Editing a nanobody against a bacterial DUF3303 protein

The target is a bacterial protein containing a DUF3303 domain. The site considered here is mostly helical, with a few loop residues, and mixes aromatic and aliphatic side chains with charged and polar ones.

Target sequence: MQFMLTWTLHPETFEEALQYFSQLTPEDDREQLGESVTLVGRWNDLVSRTGVAILESDDVSAVNDFCLKWTNVCDMKITPVMNDEKVRALGKSRS

Starting nanobody sequence: QVQLQESGGGLVQPGGSLRLSCAASGTESLSDFVGWYRQAPGKERELVASIITESRRVYAESVEGRFTISRDNVKNTLYLQMNSLKPEDTAMYYCRDLLDGSWGQGTQVTVSS

Predicted complex (target, then binder):
């Protein structure tokens, strides 16, 4: 199951959050997400202090646990989403 | 906001050791991103050590090999073990929760003969 994670970083802690994120490695990402959550992709718009990621998991609690670690420095939203393959299959089944 | 209180500072001779503690209180726990800073008289506050993830710590070059950061999640406490202390380590030491933005009030460490 895929989730779209969107966030806006708080301005007062933006530089500190950027510096700490810059120290993290892909292995650190895997550790923080845990075994049940996979990072499909992550993109940041540093000028607007926003970002988006696609996470894959069957465990919504694990997705929330990861996000709650960051709520002091950003506002986050978790939205269930479907890739093109699943959307097209759903559309065919409705005809 | 987590409330932070440092302890364990004091006067010690060069080559000595101290263990600083930072107790978190209130309704919230320490986050995953925590660290120790220090500020010597007339200098800027600098990062000494931080926990980045459960398995990874980062140290300032000036303290690497001598200081060890650790935490106890059950006691909600952050520690700094300082060995082989030098006069240059004299400073006010602060703990910080970097995600919560909270600072402690500080504990003084003085290394002098």
């Amino acid at each position: 199951m895929q989730f779209m994670l969107t966030w806006t970083l708080h301005p007062e802690t933006f530089e500190e959050a950027l510096q700490y994120f810059s120290q993290l490695t892909p292995e650190d990402d895997r550790e923080q997400l845990g075994e049940s959550v996979t990072l499909v992709g992550r993109w940041n718009d540093l000028v607007s202090r926003t970002g988006v990621a696609i996470l894959e998991s069957d465990d919504v609690s694990a997705v929330n646990d990861f996000c709650l670690k960051w709520t002091n420095v950003c506002d986050m939203k978790i939205t269930p989403v479907m890739n093109d393959e699943k959307v097209r299959a759903l559309g065919k089944s409705r005809s | 906001q987590v409330q932070l209180q440092e302890s364990g500072g004091g006067l010690v001779q060069p080559g000595g050791s101290l263990r600083l503690s930072c107790a978190a209180s209130g309704t919230e726990s320490l986050s995953d991103f925590v660290g120790w800073y220090r500020q010597a008289p007339g200098k800027e506050r600098e990062l000494v050590a931080s926990i980045i993830t459960e398995s990874r710590r980062v140290y300032a070059e000036s303290v690497e090999g001598r200081f060890t950061i650790s935490r106890d999640n059950v006691k909600n406490t952050l520690y700094l073990q300082m060995n082989s202390l030098k006069p240059e380590d004299t400073a006010m030491y602060y703990c910080r929760d970097l995600l919560d933005g909270s600072w402690g009030q500080g504990t003084q460490v003085t290394v002098s003969s």

All structures and binding outcomes here are computed predictions, not measurements. Numbering is sequential along each chain, without an antibody scheme.

Initially, the binder's CDR1 loop meets target Tyr20, Lys69 and Trp70. CDR2 lies along the target from Tyr20 to Gln32, and CDR3 reaches target Glu16, Tyr20, Trp70, Asn72 and Val73. Each round edits the binder and is compared with the baseline, the best design so far.

1. What does I52V+L98F+L99F do, given that binder Ile52 touches target Tyr20 and Leu24, binder Leu98 touches Tyr20, and binder Leu99 touches target Trp70 and Val73? Prediction: Predicted binding is improved, and this becomes the baseline. The new Phe98 spreads over target Thr13, Glu16, Ala17 and Val73. Binder Phe99 meets target Tyr20, Lys69 and Trp70, with a backbone hydrogen bond to Asn72, while binder Val52 touches target Tyr20 and Gln23. The rings probably cover this surface more fully than leucines, though no edit can take sole credit.

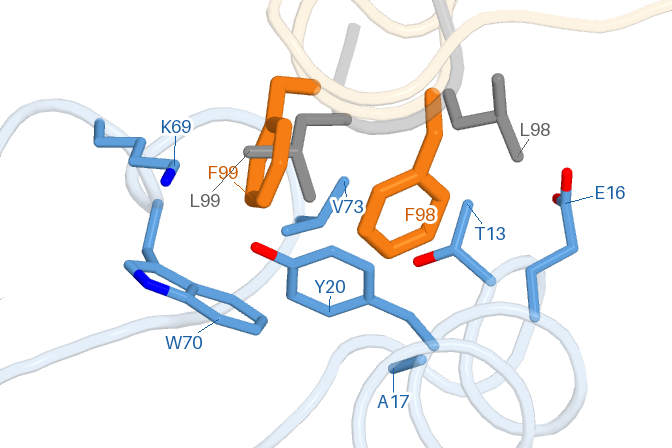
L98F and L99F near target Glu16, Tyr20, Trp70 and Val73, with old side chains gray, new ones orange and target residues blue. Each close-up shows one of several predicted models, with close polar atoms joined by dashes; the text goes by what most predictions agree on, which may be fewer bonds.

2. Binder Phe33 rests on target Tyr20, binder Thr53 grazes target Leu24 and Gln32, and binder Phe98 covers the patch around target Ala17. What follows from F33Y+T53Y+F98N? Prediction: Predicted binding is weaker, so the baseline stays. The binder shifts, and although both tyrosines find additional contacts, its Asn98 touches only target Glu16. The salt bridge from binder Asp32 to target Lys69 also breaks. These losses may outweigh the added packing.

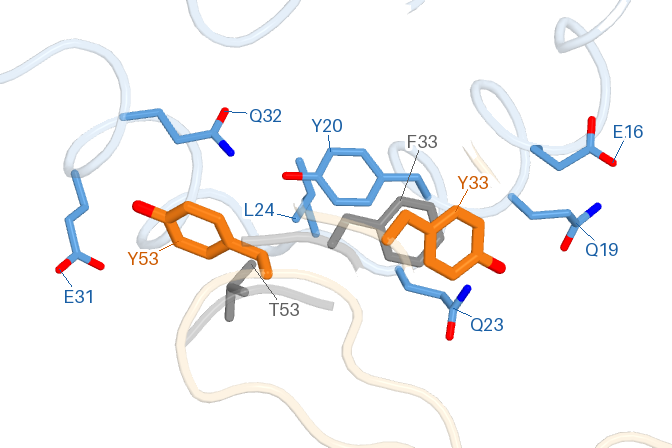
T53Y and F33Y with target Glu16, Tyr20, Leu24, Glu31 and Gln32.

3. How does R57T+D100S+G101L fare, when binder Arg57 and Gly101 make no lasting contact and Asp100 only brushes target Asn72? Prediction: The edits are predicted to stabilize the complex, and all three are kept. Binder Leu101 now lies against target Asn72, while binder Thr57 and Ser100 add no contacts. Packing where glycine offered none may help, as may the altered charges.

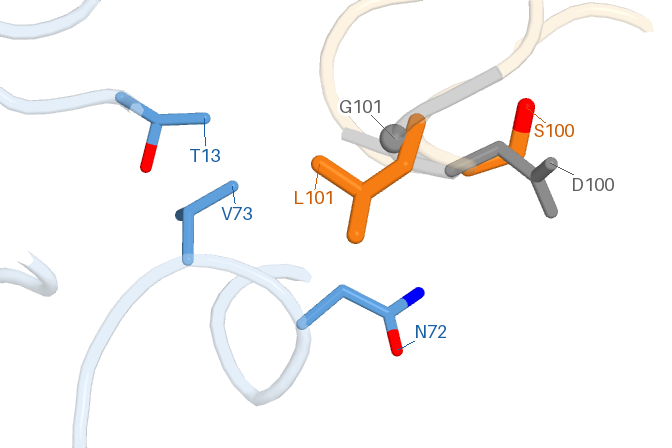
G101L and D100S beside target Thr13, Asn72 and Val73.

4. Binder Arg56 forms a salt bridge with target Asp28 and a hydrogen bond to the Gln23 backbone; binder Phe33 and Val58 touch target Tyr20 and Gln23, respectively. What about F33L+R56Y+V58I? Prediction: Predicted binding is greatly reduced, and the edits are dropped. Binder Leu33 and Ile58 keep the same partners, but Tyr56 merely leans on target Gln23. Losing arginine's polar links may contribute, but the added ring or the other edits could matter more.

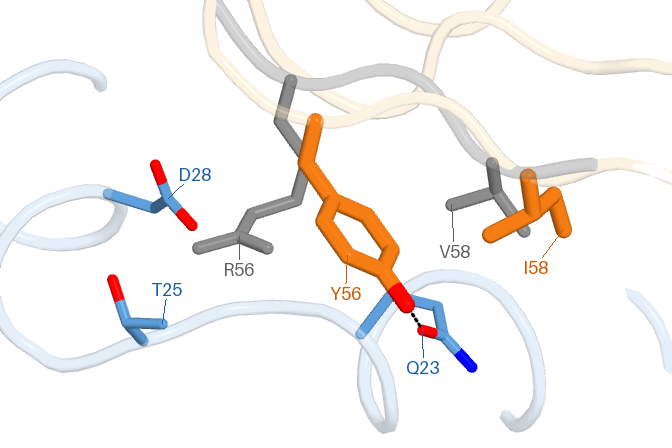
R56Y and V58I near target Gln23, Thr25 and Asp28.

5. What happens with F33L+R56Y+F99Y, which again alters the contacts with target Tyr20, Gln23 and Asp28, and adds a hydroxyl to the ring lying on target Tyr20, Lys69 and Trp70? Prediction: The set is predicted to weaken binding sharply and is discarded. The binder cannot be placed reliably, so there are no contacts to explain the loss.

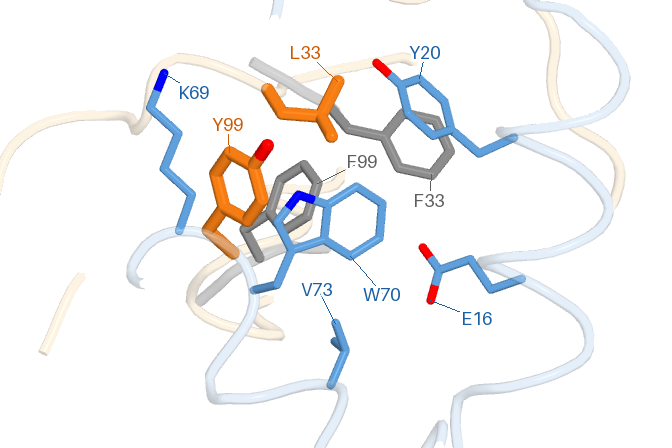
F99Y and F33L among target Tyr20, Lys69 and Trp70.

6. Binder Val52 touches target Tyr20, Gln23 and Leu24; binder Phe98 touches target Glu16, Ala17 and Val73; binder Leu101 touches target Asn72. How does the complex respond to V52A+F98W+L101Y? Prediction: Predicted binding is much weaker, and the baseline stands. No dependable arrangement emerges. Shrinking one packing residue while enlarging two others might spoil the fit, but that is conjecture.

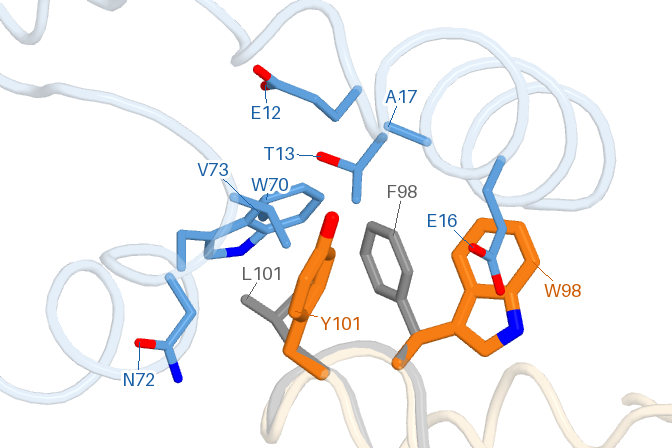
F98W and L101Y, overlaid on the baseline pose, near target Thr13, Glu16, Asn72 and Val73.

7. Binder Phe33 and Phe99 both contact target Tyr20, and the latter also meets target Lys69, Trp70 and Asn72. What comes of F33K+F99L? Prediction: The pair is predicted to destabilize the complex severely and is not kept. The binding geometry is uncertain. Removing two rings and introducing a positive charge near target Lys69 could both be costly.

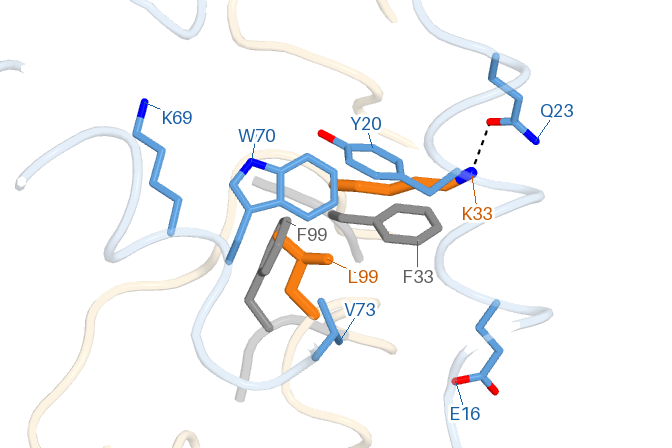
F99L and F33K with target Tyr20, Lys69 and Trp70.

8. What does F98V do alone, replacing the ring on target Glu16, Ala17 and Val73 with a small branched side chain? Prediction: Predicted binding is essentially unchanged, and the baseline keeps Phe98. Valine reaches only target Glu16, but binder Asp32 gains packing and a hydrogen bond with target Tyr20. Such adjustments may compensate, suggesting that this ring is dispensable here.

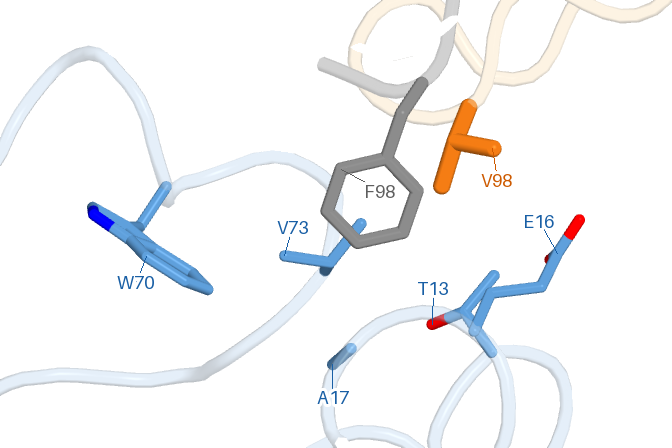
F98V beside target Glu16, Ala17 and Val73.

9. Binder Arg96 forms a salt bridge with target Glu16. What is the effect of R96Y? Prediction: Predicted binding is far weaker, so arginine stays. The tyrosine hardly reaches the glutamate, which also loses its hydrogen bond to binder Tyr37, and binder Val52 leaves target Tyr20 and Leu24. New CDR2 hydrogen bonds to target Glu31 do not make up the difference. The charge pair probably helps seat the whole binder.

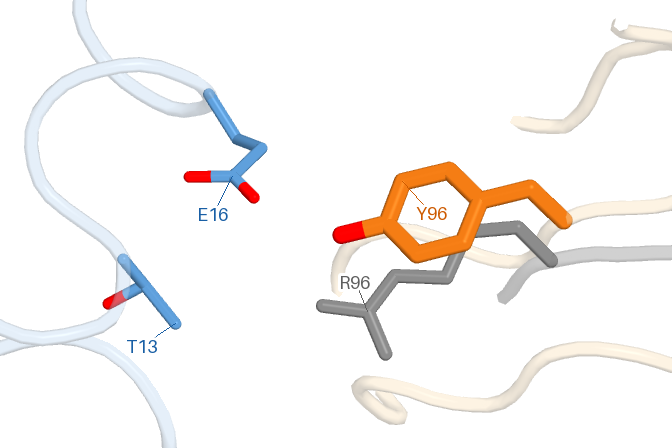
R96Y near target Thr13 and Glu16.

10. Suppose F33L+F99I makes both binder rings on target Tyr20 aliphatic, including the one that also meets target Lys69 and Trp70. What changes? Prediction: Predicted binding is reduced, and the baseline holds. Binder Leu33 moves to target Trp70, while binder Ile99 keeps target Lys69, Trp70 and the backbone bond to Asn72. Neither now touches target Tyr20, a plausible source of the loss.

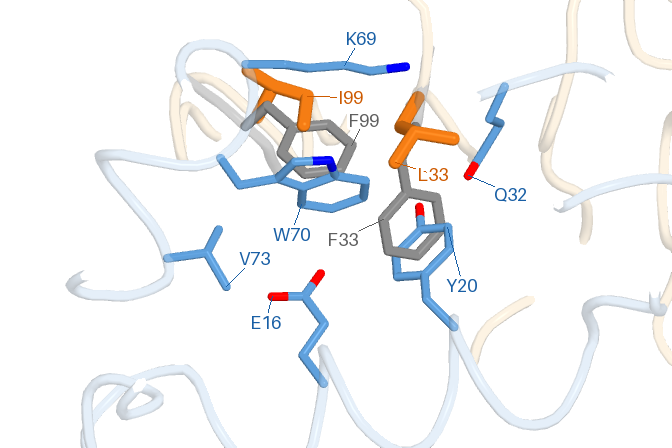
F99I and F33L around target Tyr20, Lys69 and Trp70.

11. Binder Val52 sits against target Tyr20, Gln23 and Leu24. What if V52I restores the starting residue? Prediction: Predicted binding is about the same, and valine is retained. Isoleucine touches target Tyr20 and Gln23, so either branched side chain seems to fit. This points to the phenylalanines as the likelier source of the gain in round 1.

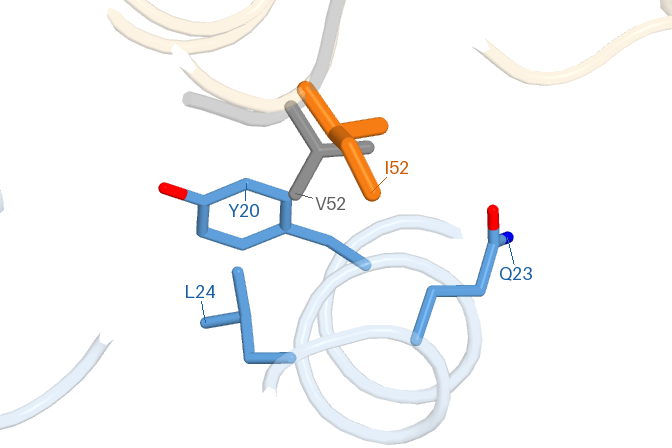
V52I with target Tyr20, Gln23 and Leu24.

12. Binder Glu54 lies near the like-charged target Glu31, while binder Arg56 bonds to target Asp28 and the Gln23 backbone. Where does E54A+R56G lead? Prediction: Predicted binding is roughly unchanged, and neither edit is adopted. Neither new residue holds a contact with the target. Relief of repulsion may offset the lost salt bridge, or that bridge may contribute little. Its loss alone therefore seems an incomplete explanation for round 4.

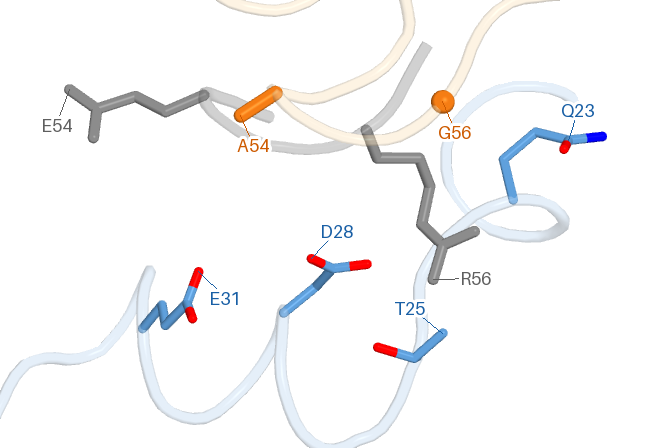
R56G and E54A near target Gln23, Asp28 and Glu31.

13. Binder Asp32 and Arg56 pair with target Lys69 and Asp28, respectively, and binder Phe98 covers target Glu16, Ala17 and Val73. How does D32T+R56F+F98S turn out? Prediction: It is predicted to weaken binding greatly and is set aside. No trustworthy placement shows why, though giving up two charge pairs and a nonpolar contact together may be too much.

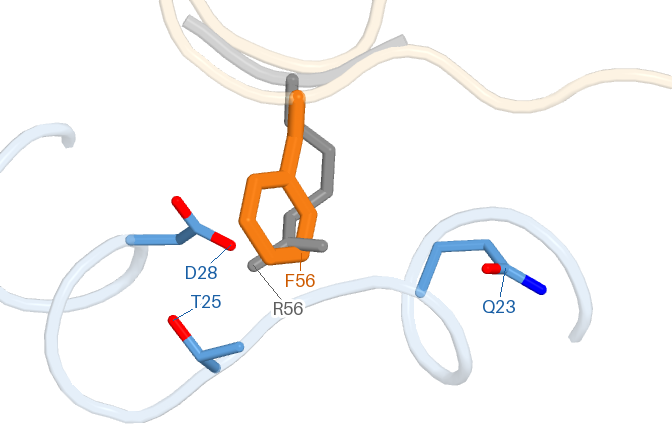
R56F, overlaid on the baseline pose, beside target Gln23, Thr25 and Asp28.

14. What happens when F33D puts an acid in place of the binder ring resting on target Tyr20? Prediction: The edit is predicted to destabilize the complex and is dropped. Aspartate still touches target Tyr20, adds a hydrogen bond to it and forms a salt bridge with target Lys69. These contacts do not explain the loss; perhaps stripping water from the carboxylate costs more than they repay.

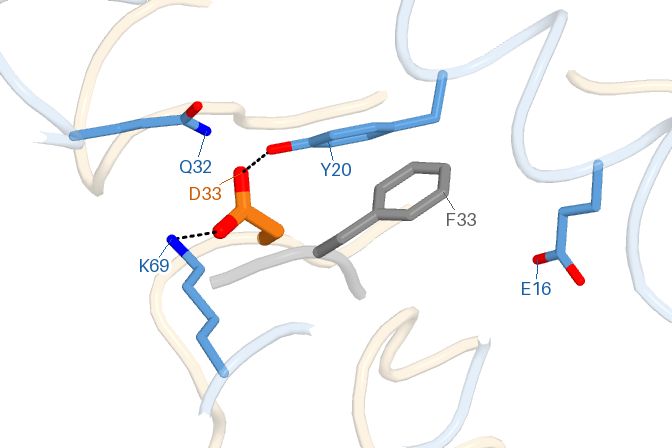
F33D with target Glu16, Tyr20 and Lys69.

15. Binder Phe99 lies against target Tyr20, Lys69 and Trp70. What does a single added hydroxyl, F99Y, do? Prediction: Predicted binding is weaker, and phenylalanine remains. Tyrosine preserves the contacts with target Lys69 and Trp70 and the backbone bond to Asn72, but loses Tyr20. The polar tip probably keeps the ring from settling as phenylalanine does.

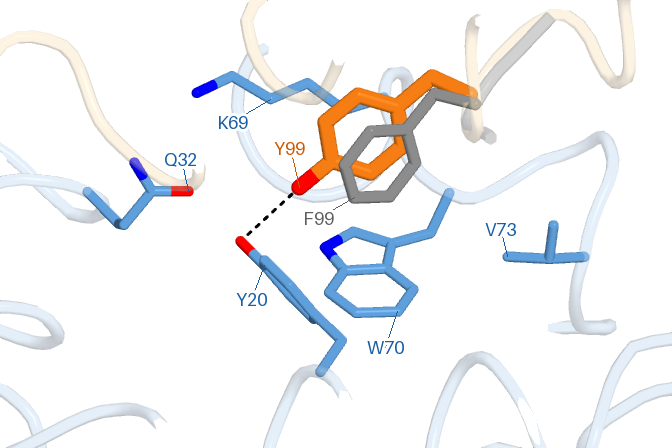
F99Y among target Tyr20, Lys69 and Trp70.

16. R96K+F98Y+F99V alters the salt bridge to target Glu16 and both rings covering the surface around target Ala17, Tyr20, Trp70 and Val73. What results? Prediction: Predicted binding is sharply reduced, leaving the baseline in place. The modelled complex is too uncertain to read. Rounds 9 and 15 make binder positions 96 and 99 suspects, without isolating these substitutions.

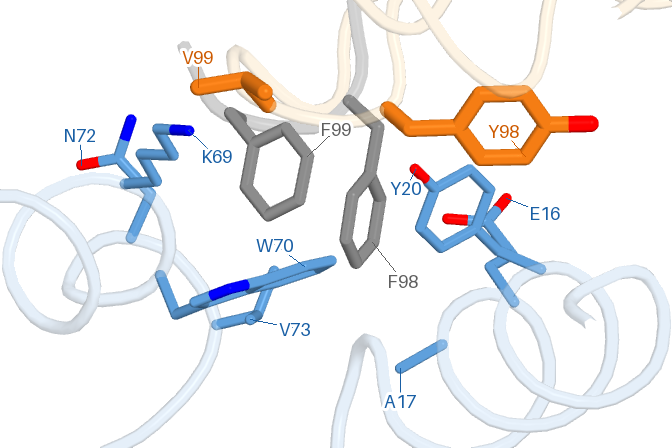
F98Y and F99V near target Glu16, Tyr20, Trp70 and Val73.

17. What if F33A trims the binder's CDR1 ring on target Tyr20 to a methyl group? Prediction: This is predicted to strengthen binding and enters the baseline. Alanine still touches target Tyr20, which gains a hydrogen bond with the backbone of binder Val52. Binder Thr53 and the Glu54 backbone bond to target Glu31, although binder Tyr37 loses its bond to target Glu16. A small, uncharged side chain may let CDR2 settle more snugly.

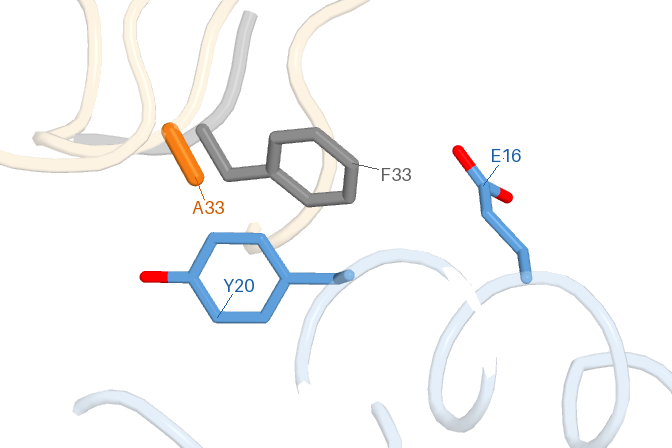
F33A beside target Glu16 and Tyr20.

18. Binder Val52 now touches target Tyr20 and Leu24; binder Thr53 meets target Asp28, Glu31 and Gln32; binder Phe99 spans target Tyr20, Lys69 and Trp70. What of V52I+T53S+F99L? Prediction: Predicted binding is much weaker, and none is kept. Binder Ile52 retains its packing, and Ser53 hydrogen-bonds to target Asp28 and Glu31 but lacks threonine's packing. Binder Leu99 keeps the backbone bond yet rests only on target Trp70. Since V52I was neutral earlier, the two smaller side chains are the likelier cause.

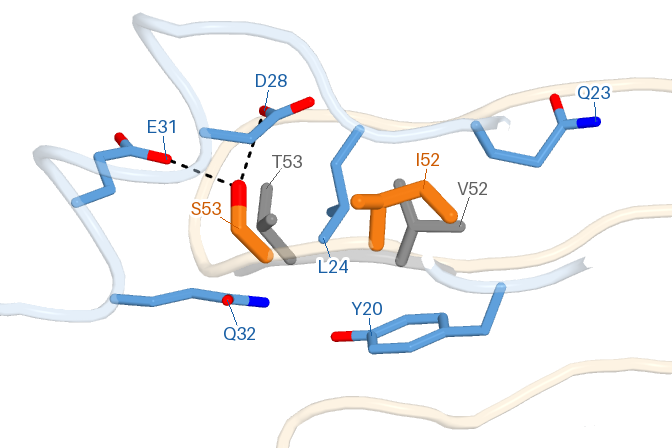
V52I and T53S with target Tyr20, Leu24, Asp28, Glu31 and Gln32.

19. Binder Glu54 hydrogen-bonds through its backbone to target Glu31 despite their like charges, and binder Ser100 skims target Asn72. What does E54P+S100R bring? Prediction: Predicted binding is stronger, and both edits join the baseline. The new residues only graze those same partners, and binder Leu101 loses a contact with target Thr13, so contacts do not explain the gain. Proline removes a repulsion and may stiffen the loop, while arginine may complement the acidic target.

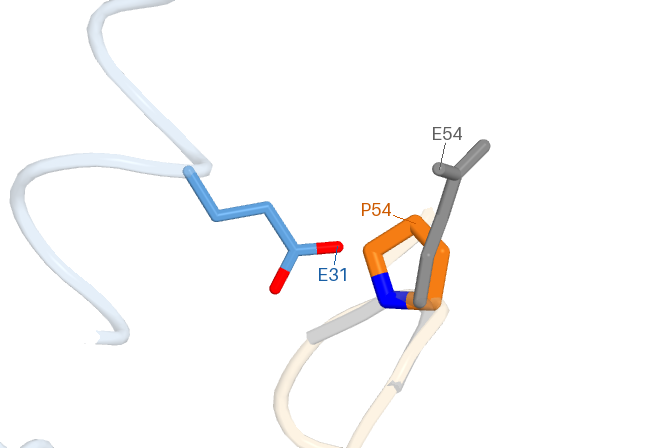
E54P next to target Glu31.

The best design overall comes from round 19 and carries F33A+I52V+E54P+R57T+L98F+L99F+D100R+G101L. Its predicted binding is far stronger than that of the starting nanobody, and its interface is modelled with confidence.

Final sequence: QVQLQESGGGLVQPGGSLRLSCAASGTESLSDAVGWYRQAPGKERELVASIVTPSRTVYAESVEGRFTISRDNVKNTLYLQMNSLKPEDTAMYYCRDFFRLSWGQGTQVTVSS

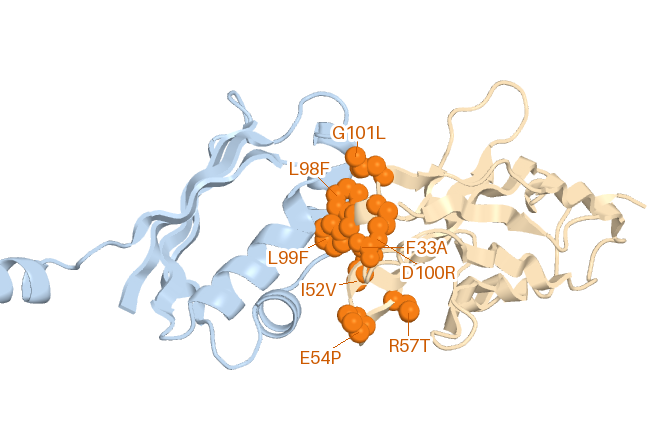
The whole final complex, with the target pale blue, the binder pale orange and side chains that differ from the start as orange spheres.

For this target, the predictions favor a CDR3 with arginine at 96, pairing with target Glu16, and phenylalanine at 99, spanning target Tyr20, Lys69 and Trp70. Tyrosine alone at either position weakens predicted binding. Binder position 98 accepts nonpolar phenylalanine or valine, and leucine at 101 adds packing on target Asn72, though its benefit is not isolated.

Elsewhere in the binder, they favor small, neutral alanine at 33 and valine or isoleucine at 52, both against target Tyr20. Binder Thr53 and Ser55 supply hydrogen bonds to target Glu31, and binder Pro54 and Arg100 are favored as a pair. Binder Arg56 complements target Asp28, but can give way to glycine when the acid at 54 is also removed.

The predictions argue against aspartate at binder position 33 and against replacing binder Arg96 or Phe99. Aromatics at 56 and asparagine, serine, tyrosine or tryptophan at 98 also warrant caution, although they appear only alongside other edits.